# Substitutions in an antibody Fv directed at an FmdB zinc ribbon protein

The target was the regulatory protein FmdB zinc ribbon domain-containing protein from Lachnospiraceae.

Target sequence: MMYMHYCKPCHRVHMLNGHKMTCPKCGGSITELRIPYMEYVSMDMDERNAFKTRCADETQLKELSTTYRMYKYSKWYKELHG

Starting Fv, with each chain numbered sequentially: VH: DVQLQESGPGLVKPSQSLSLTCSVTGYSITGQSNWNWIRQFPGNKLEWMGYILFNGQTIYNPSLKNRVSITRDTSKNQFFLKLNSVTAEDTARYYCTRLGSGRGYWGQGTLVTVSA VL: DIVMTQSQKFMSTSVGDRVSITCKASQNVIFFLAWYQQKPGQSPKLLIYSANLRHTGVPDRFTGSGSGTDFTLTINNMKSEDLADYFCQQSLDYPKTFGAGTKLELK

Structure prediction before any mutation:
Amino acid sequence: MMYMHYCKPCHRVHMLNGHKMTCPKCGGSITELRIPYMEYVSMDMDERNAFKTRCADETQLKELSTTYRMYKYSKWYKELHG
Amino acid sequence: DVQLQESGPGLVKPSQSLSLTCSVTGYSITGQSNWNWIRQFPGNKLEWMGYILFNGQTIYNPSLKNRVSITRDTSKNQFFLKLNSVTAEDTARYYCTRLGSGRGYWGQGTLVTVSA
Amino acid sequence: DIVMTQSQKFMSTSVGDRVSITCKASQNVIFFLAWYQQKPGQSPKLLIYSANLRHTGVPDRFTGSGSGTDFTLTINNMKSEDLADYFCQQSLDYPKTFGAGTKLELK
Repeated sequence: MMYMHYCKPCHRVHMLNGHKMTCPKCGGSITELRIPYMEYVSMDMDERNAFKTRCADETQLKELSTTYRMYKYSKWYKELHG
Repeated sequence: DVQLQESGPGLVKPSQSLSLTCSVTGYSITGQSNWNWIRQFPGNKLEWMGYILFNGQTIYNPSLKNRVSITRDTSKNQFFLKLNSVTAEDTARYYCTRLGSGRGYWGQGTLVTVSA
Repeated sequence: DIVMTQSQKFMSTSVGDRVSITCKASQNVIFFLAWYQQKPGQSPKLLIYSANLRHTGVPDRFTGSGSGTDFTLTINNMKSEDLADYFCQQSLDYPKTFGAGTKLELK
């Protein structure tokens, strides 16, 4: 299943299969984001650019980051995978 | 230049099924986007019913999932709403929309009245 | 479900005024908040997405602010064409949910 991640060194949002801890491009630590992949893929380029800008902001990134367990038990996750 | 247009019967009897079509022009429904059904009740309350994603996956409002189904015909660039076992509480203006992408494209809406 | 509350159902205003419409989420929606305008007899139109980004073609007098649970749509220099219903909508969690709307009326 695809999950959203942000790599700060690469300044990239990644959609990766599974819950990853390492950036596939640079090998650095990445942050899993609480946004569902279906919401991200529905974004146009302007929305994706704005979203990446928010991920680069340390305060916003803290709000966006989540653990696998918290995301996994969300109503959205269960509806998508149930 | 993306346009959405709802069509279907405006009057449905209780216990029957409501069926609507959304015809999309100016953009392929298989392009990266989601395709929603939203209804507006008398008194202006809006309820998201669900969507079909560009890849065919669906998500429904849990309050409706046992009654609602959203399907598509990609060759006609159309997607569809079916709502089973309707009651007078389902009387509303039904909109098809392209939302969730920073784009707010709505059809004109079609009034569906559920009455004996 | 995340409940979106617009505590002001009606607001009386005048042309030229600065108007603020509030929206409160029952849970943290971060910045996954949109504002819609609906004029009589028309379908809703997107004004603001991601809490503070204007949709293409939306005049600068419309600004969105807030994050988390408390959001505001502000109209500076109110114009007669801005008389409408305004709805907030969250998209962080399913189902997507709307506020009940705020209707702007002339004094």

All structures and effects described here were predicted by computation and judged at the binding interface, not measured.

## The light-chain loops and the heavy-chain contacts at target Met38

The first variant combined light Phe32→Thr, Asn52→Thr and Lys96→Gly, and was predicted to bind worse than the starting design. Light Phe32 had rested against target Ile35 and Leu64, Asn52 had hydrogen-bonded to target Arg54, and Lys96 had formed a salt bridge with target Glu39. The variant could not be placed reliably, and any of these losses might have been responsible.

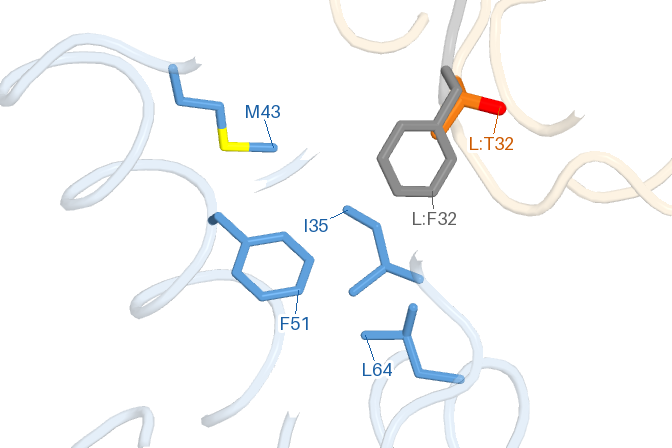
Light Phe32→Thr near target Ile35, Phe51 and Leu64, with the old side chain gray, the new one orange and target residues blue. Dashes in these pictures mark polar contacts in a single prediction; a bond that most other predictions lack is treated as absent in the text.

Heavy Ile59→Val with light Pro95→Thr left predicted binding about the same, so the starting design remained the current lead. The shorter valine only grazed target Met38, where isoleucine had packed, and neither residue at light 95 held a steady contact. Light Tyr94 lost its hydrogen bond to target Glu39 but reached target Leu80, perhaps in compensation.

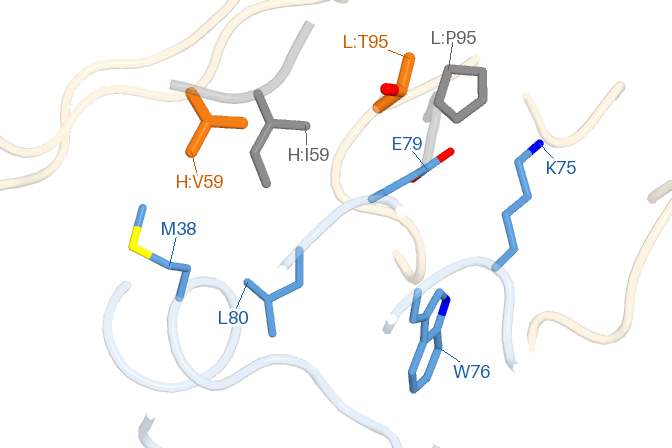
Heavy Ile59→Val and light Pro95→Thr with target Met38, Trp76 and Leu80.

A variant carrying heavy Ile59→Tyr with light Phe32→Tyr and Asn52→Gln was predicted to bind worse. These substitutions enlarged the side chains facing target Met38, Leu64 and Arg54, respectively. Crowding was plausible, but no dependable pose emerged to confirm it.

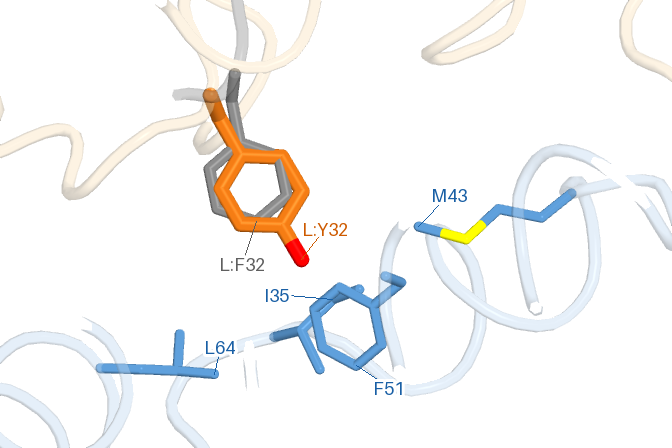
Light Phe32→Tyr near target Ile35, Met43, Phe51 and Leu64.

Heavy Gln32→Gly, Leu53→Phe and Ile59→Tyr together also gave worse predicted binding. Glycine removed the side chain that had hydrogen-bonded to target Arg48, while rings replaced the aliphatic residues against target Met38. The pose was uncertain, as in the previous variant with heavy Tyr59, hinting at limited room beside the methionine.

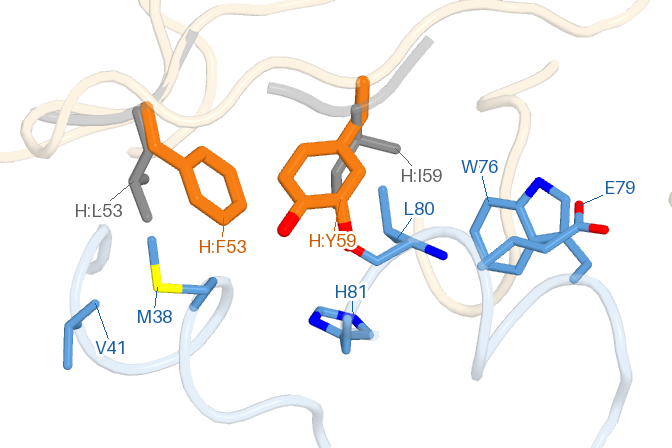
Heavy Ile59→Tyr and Leu53→Phe near target Met38, Val41 and Trp76.

With light Phe31→Leu and Ser50→Lys, the Fv was predicted to bind worse. Light Phe31 had lain against target Phe51, Arg54 and Leu64, and the backbone of light Ser50 had hydrogen-bonded to that same arginine. Losing the ring or bringing a positive charge near the arginine could each explain the result, although the new arrangement was unresolved.

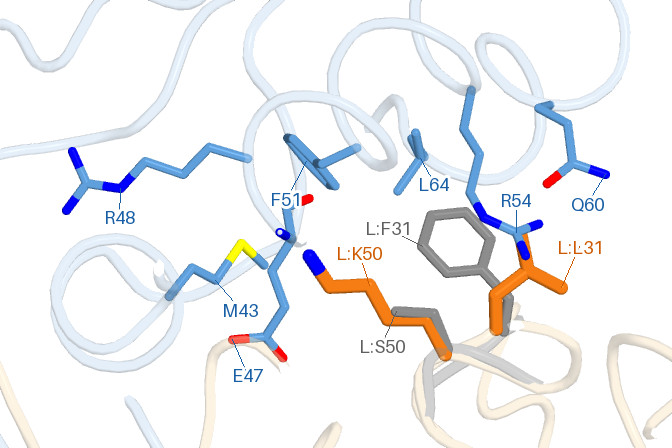
Light Phe31→Leu and Ser50→Lys, laid onto the earlier design's pose, near target Phe51, Arg54 and Leu64.

Pairing light Phe31→Tyr with Ser91→Pro likewise worsened predicted binding. Tyrosine kept the ring but added a hydroxyl beside target Phe51 and Leu64. Light Ser91 had only brushed target Glu39, yet proline there could have distorted CDR-L3. No trustworthy pose was available to separate these possibilities.

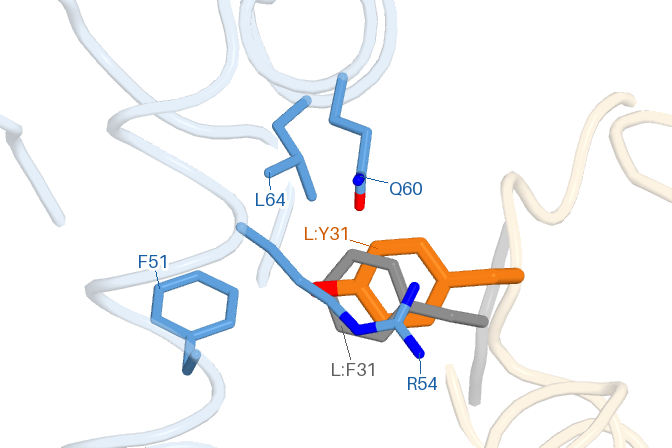
Light Phe31→Tyr near target Phe51, Arg54, Gln60 and Leu64.

Light Ile30→Arg and Tyr94→Ser produced a variant predicted to bind worse. Light Ile30 had nestled among target Arg34, Glu63 and Leu64, while light Tyr94 had touched target Trp76 and hydrogen-bonded to target Glu39. The complex was poorly defined, possibly because a long charged residue and a small polar one could not reproduce that packing.

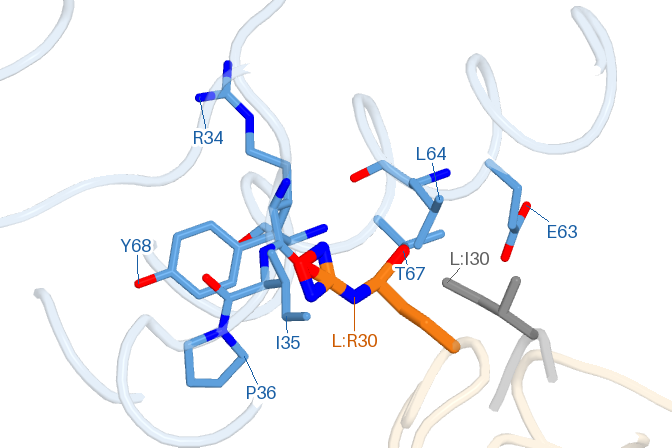
Light Ile30→Arg near target Arg34, Glu63 and Leu64.

## CDR-H2, CDR-H3 and the light-chain packing residues

Heavy Leu53→Ile, Gln57→Glu and Arg103→Lys were together predicted to bind better, and this variant became the current lead. Heavy Ile53 kept the contact with target Met38. Heavy Glu57 also stayed against the methionine, while packing against and hydrogen-bonding to target Tyr37. Where heavy Arg103 had paired only with target Asp44, lysine bridged both Asp44 and Glu47. Elsewhere, light Asp93 gained a salt bridge to target Arg69. The added polar contacts probably helped, though no substitution was tested alone.

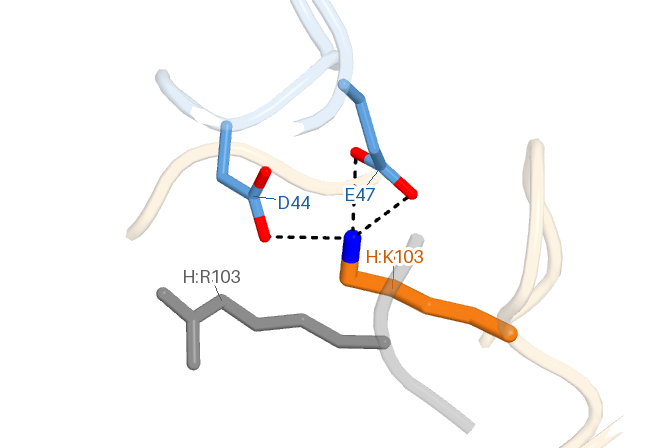
Heavy Arg103→Lys with target Asp44 and Glu47.

Against this new lead, light Phe31→Tyr, Phe32→His and Tyr94→Trp were predicted to bind worse. The original light-chain rings had covered target Arg54 and Leu64 (Phe31), Ile35 and Leu64 (Phe32), and Pro36 and Tyr73 (Tyr94). No reliable pose remained, suggesting that aromatic character alone was insufficient and that shape or polarity also mattered.

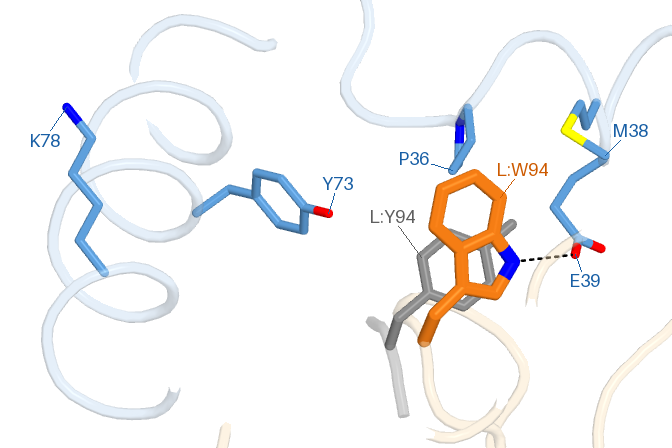
Light Tyr94→Trp near target Pro36, Glu39 and Tyr73.

Predicted binding was far worse with heavy Ile53→Asp and light Ile30→Thr. Both substitutions made a greasy side chain polar, the first against target Met38 and the second against target Arg34, Glu63 and Leu64. Burying a carboxylate beside methionine would be costly, but that remained an inference because the variant could not be positioned with confidence.

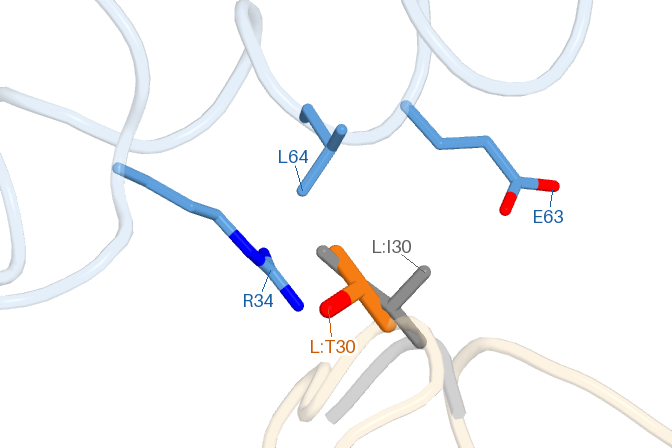
Light Ile30→Thr near target Arg34, Glu63 and Leu64.

## CDR-H1, CDR-L1 and their neighbouring loops

The combination of heavy Gln32→Pro and light Leu92→Ala was predicted to bind better and was carried forward. Heavy Gln32 had by then only skimmed target Val41, Ser42, Met43 and Arg48, whereas proline packed against target Asp44. Light Leu92 had touched target Arg34 and made a backbone hydrogen bond to target Arg69; alanine merely grazed target Pro36.

The pose shifted, letting heavy Arg98 pair with target Asp44 and heavy Lys103 rest against target Glu47. Light Asn28 lost its hydrogen bond to target Glu63, and light Asp93 a salt bridge to target Lys72. Closer engagement of the acidic patch apparently outweighed these losses.

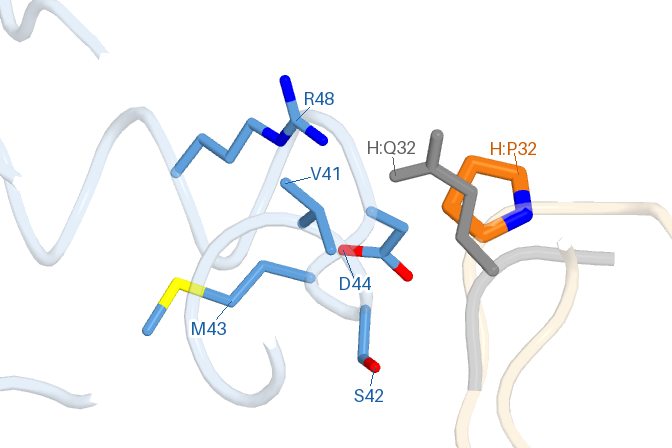
Heavy Gln32→Pro with target Ser42, Asp44 and Arg48.

Heavy Phe54→His with light Phe31→Trp was also predicted to bind better, making this variant the current lead. Histidine kept the contacts with target Val41 and Ser42, tryptophan kept those with target Arg54 and Leu64, and heavy Ile53 additionally reached target Val41. The broader indole may have covered its site more fully, but the contacts changed too little to assign the gain.

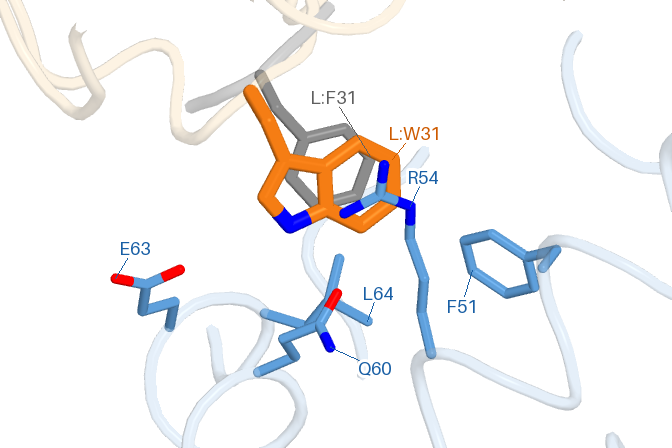
Light Phe31→Trp with target Phe51, Arg54 and Leu64.

A variant with heavy Asn34→Ser, heavy Arg98→Gly and light Trp31→Asp was predicted to bind far worse than the current lead. The original residues had supplied, in order, a hydrogen bond to target Ser42, a salt bridge to target Asp44, and packing against target Arg54 and Leu64. No credible pose was found, so any attraction between the aspartate and target Arg54 seemed unable to compensate.

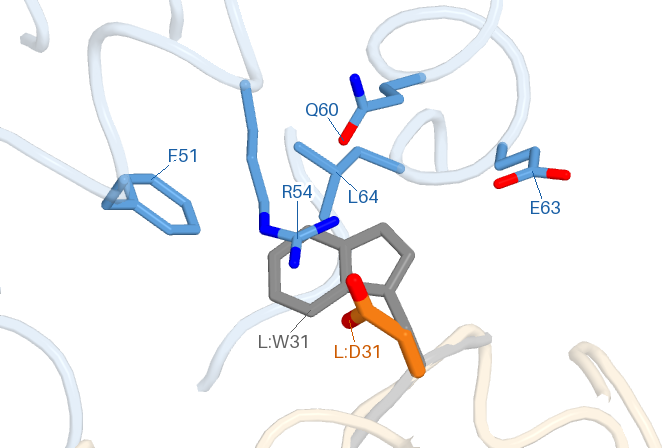
Light Trp31→Asp, laid onto the earlier design's pose, near target Phe51, Arg54 and Leu64.

Heavy Ser101→Asp and light Asn28→His made little difference to predicted binding and were not retained. Before and after, heavy 101 hydrogen-bonded to target Glu47 and light 28 to target Arg34. Both bonds involved the backbone, which probably explained why these side chains could be exchanged.

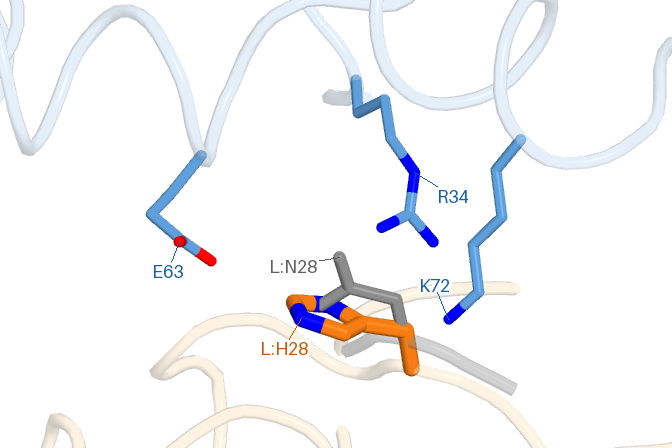
Light Asn28→His with target Arg34, Glu63 and Lys72.

## The surfaces facing target Glu39, Asp44 and the arginines

Heavy Tyr51→Gly with Arg98→Lys gave far worse predicted binding. Heavy Tyr51 had packed against target Met38 and Glu39 and hydrogen-bonded to the glutamate, none of which glycine maintained. Lysine, despite its charge, did not keep the salt bridge to target Asp44, perhaps for lack of reach.

The pose moved, separating heavy Asn34 and His54 from target Ser42 and heavy Ile53 from target Val41. Light Phe32 regained target Ile35, and light Ser50 and Asn52 again hydrogen-bonded to target Arg54, but these gains evidently fell short.

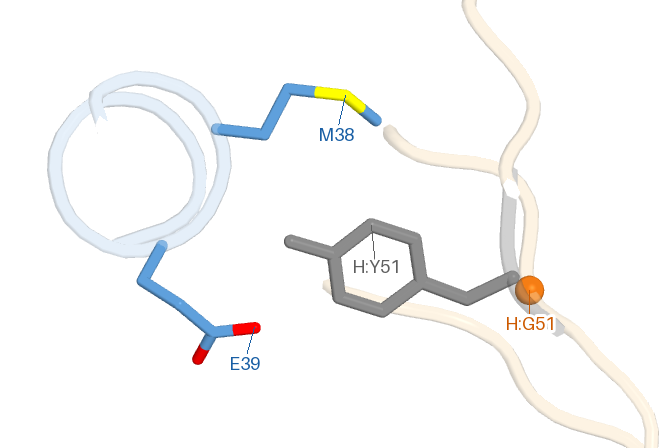
Heavy Tyr51→Gly with target Met38 and Glu39.

Light Asn28→Arg and Pro95→Gly yielded a variant predicted to bind worse. Arginine kept the backbone hydrogen bond to target Arg34 and added a salt bridge to target Glu63. Glycine brushed target Trp76 where proline had made no steady contact, and heavy Trp48, Ile59 and Pro62 also met that tryptophan. Light Ile30, however, lost target Arg34. These contacts did not readily explain the decline, although a looser CDR-L3 may have contributed.

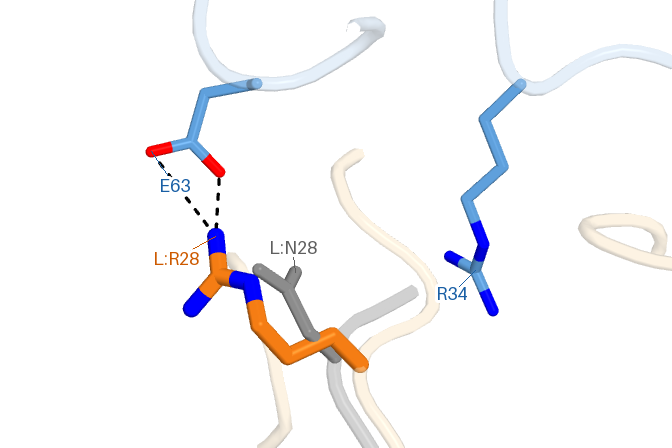
Light Asn28→Arg with target Arg34 and Glu63.

With light Ser50→Glu and Tyr94→Ser, the Fv was predicted to bind far worse. Glutamate turned a marginal contact with target Arg54 into a salt bridge, and light Asp93 gained one with target Arg34. Serine, however, lost the tyrosine's packing against target Pro36, and heavy Lys103 no longer rested against target Glu47. The new ion pairs seemed a poor exchange for that packing.

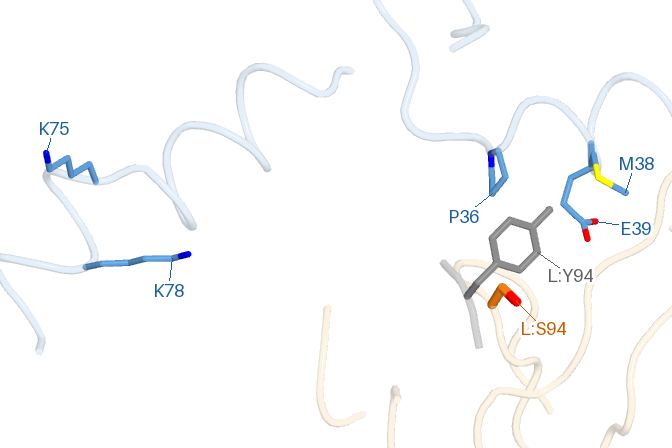
Light Tyr94→Ser with target Pro36, Met38 and Glu39.

## The resulting interface

The best design carried heavy Gln32→Pro, Leu53→Ile, Phe54→His, Gln57→Glu and Arg103→Lys, with light Phe31→Trp and Leu92→Ala. It was predicted to bind far better than the starting Fv, and its interface was modelled with confidence.

Final Fv: VH: DVQLQESGPGLVKPSQSLSLTCSVTGYSITGPSNWNWIRQFPGNKLEWMGYIIHNGETIYNPSLKNRVSITRDTSKNQFFLKLNSVTAEDTARYYCTRLGSGKGYWGQGTLVTVSA VL: DIVMTQSQKFMSTSVGDRVSITCKASQNVIWFLAWYQQKPGQSPKLLIYSANLRHTGVPDRFTGSGSGTDFTLTINNMKSEDLADYFCQQSADYPKTFGAGTKLELK

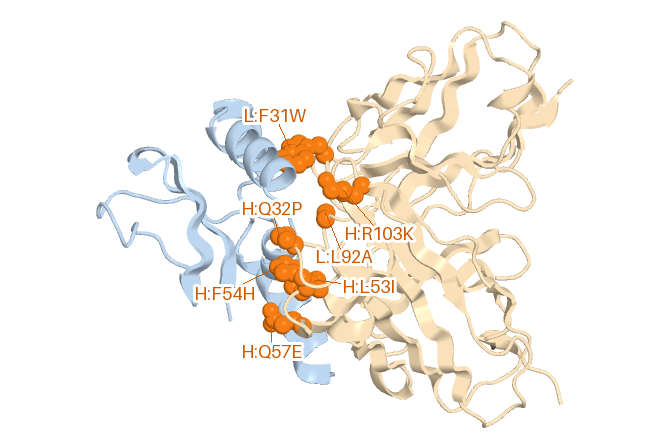
The final complex, with the target pale blue, the binder pale orange and side chains that differ from the start as orange spheres.

On the heavy chain, the predictions favored enclosing target Met38 with Tyr51 and aliphatic residues at 53 and 59. Heavy Tyr51 and Glu57 added hydrogen bonds to target Glu39 and Tyr37, respectively, while heavy Asn34 and His54 engaged target Ser42. The acidic patch at target Asp44 and Glu47 suited arginine at heavy 98 and lysine at 103, with proline nearby at 32.

On the light chain, they favored hydrophobic cover for target Leu64 from Ile30, Trp31 and Phe32, together with Tyr94 against target Pro36 and Lys96 opposite target Glu39. Heavy 101 and light 28, which acted through backbone bonds, tolerated some change.

Because substitutions always came in groups, the cautions apply to combinations. The predictions disfavored variants that put bulky rings at heavy 53 or 59, put a charge at heavy 53, replaced heavy Arg98, or stripped the rings from heavy 51 or light 31, 32 and 94. New salt bridges to target Arg54 or Glu63 did not rescue variants that gave up existing packing.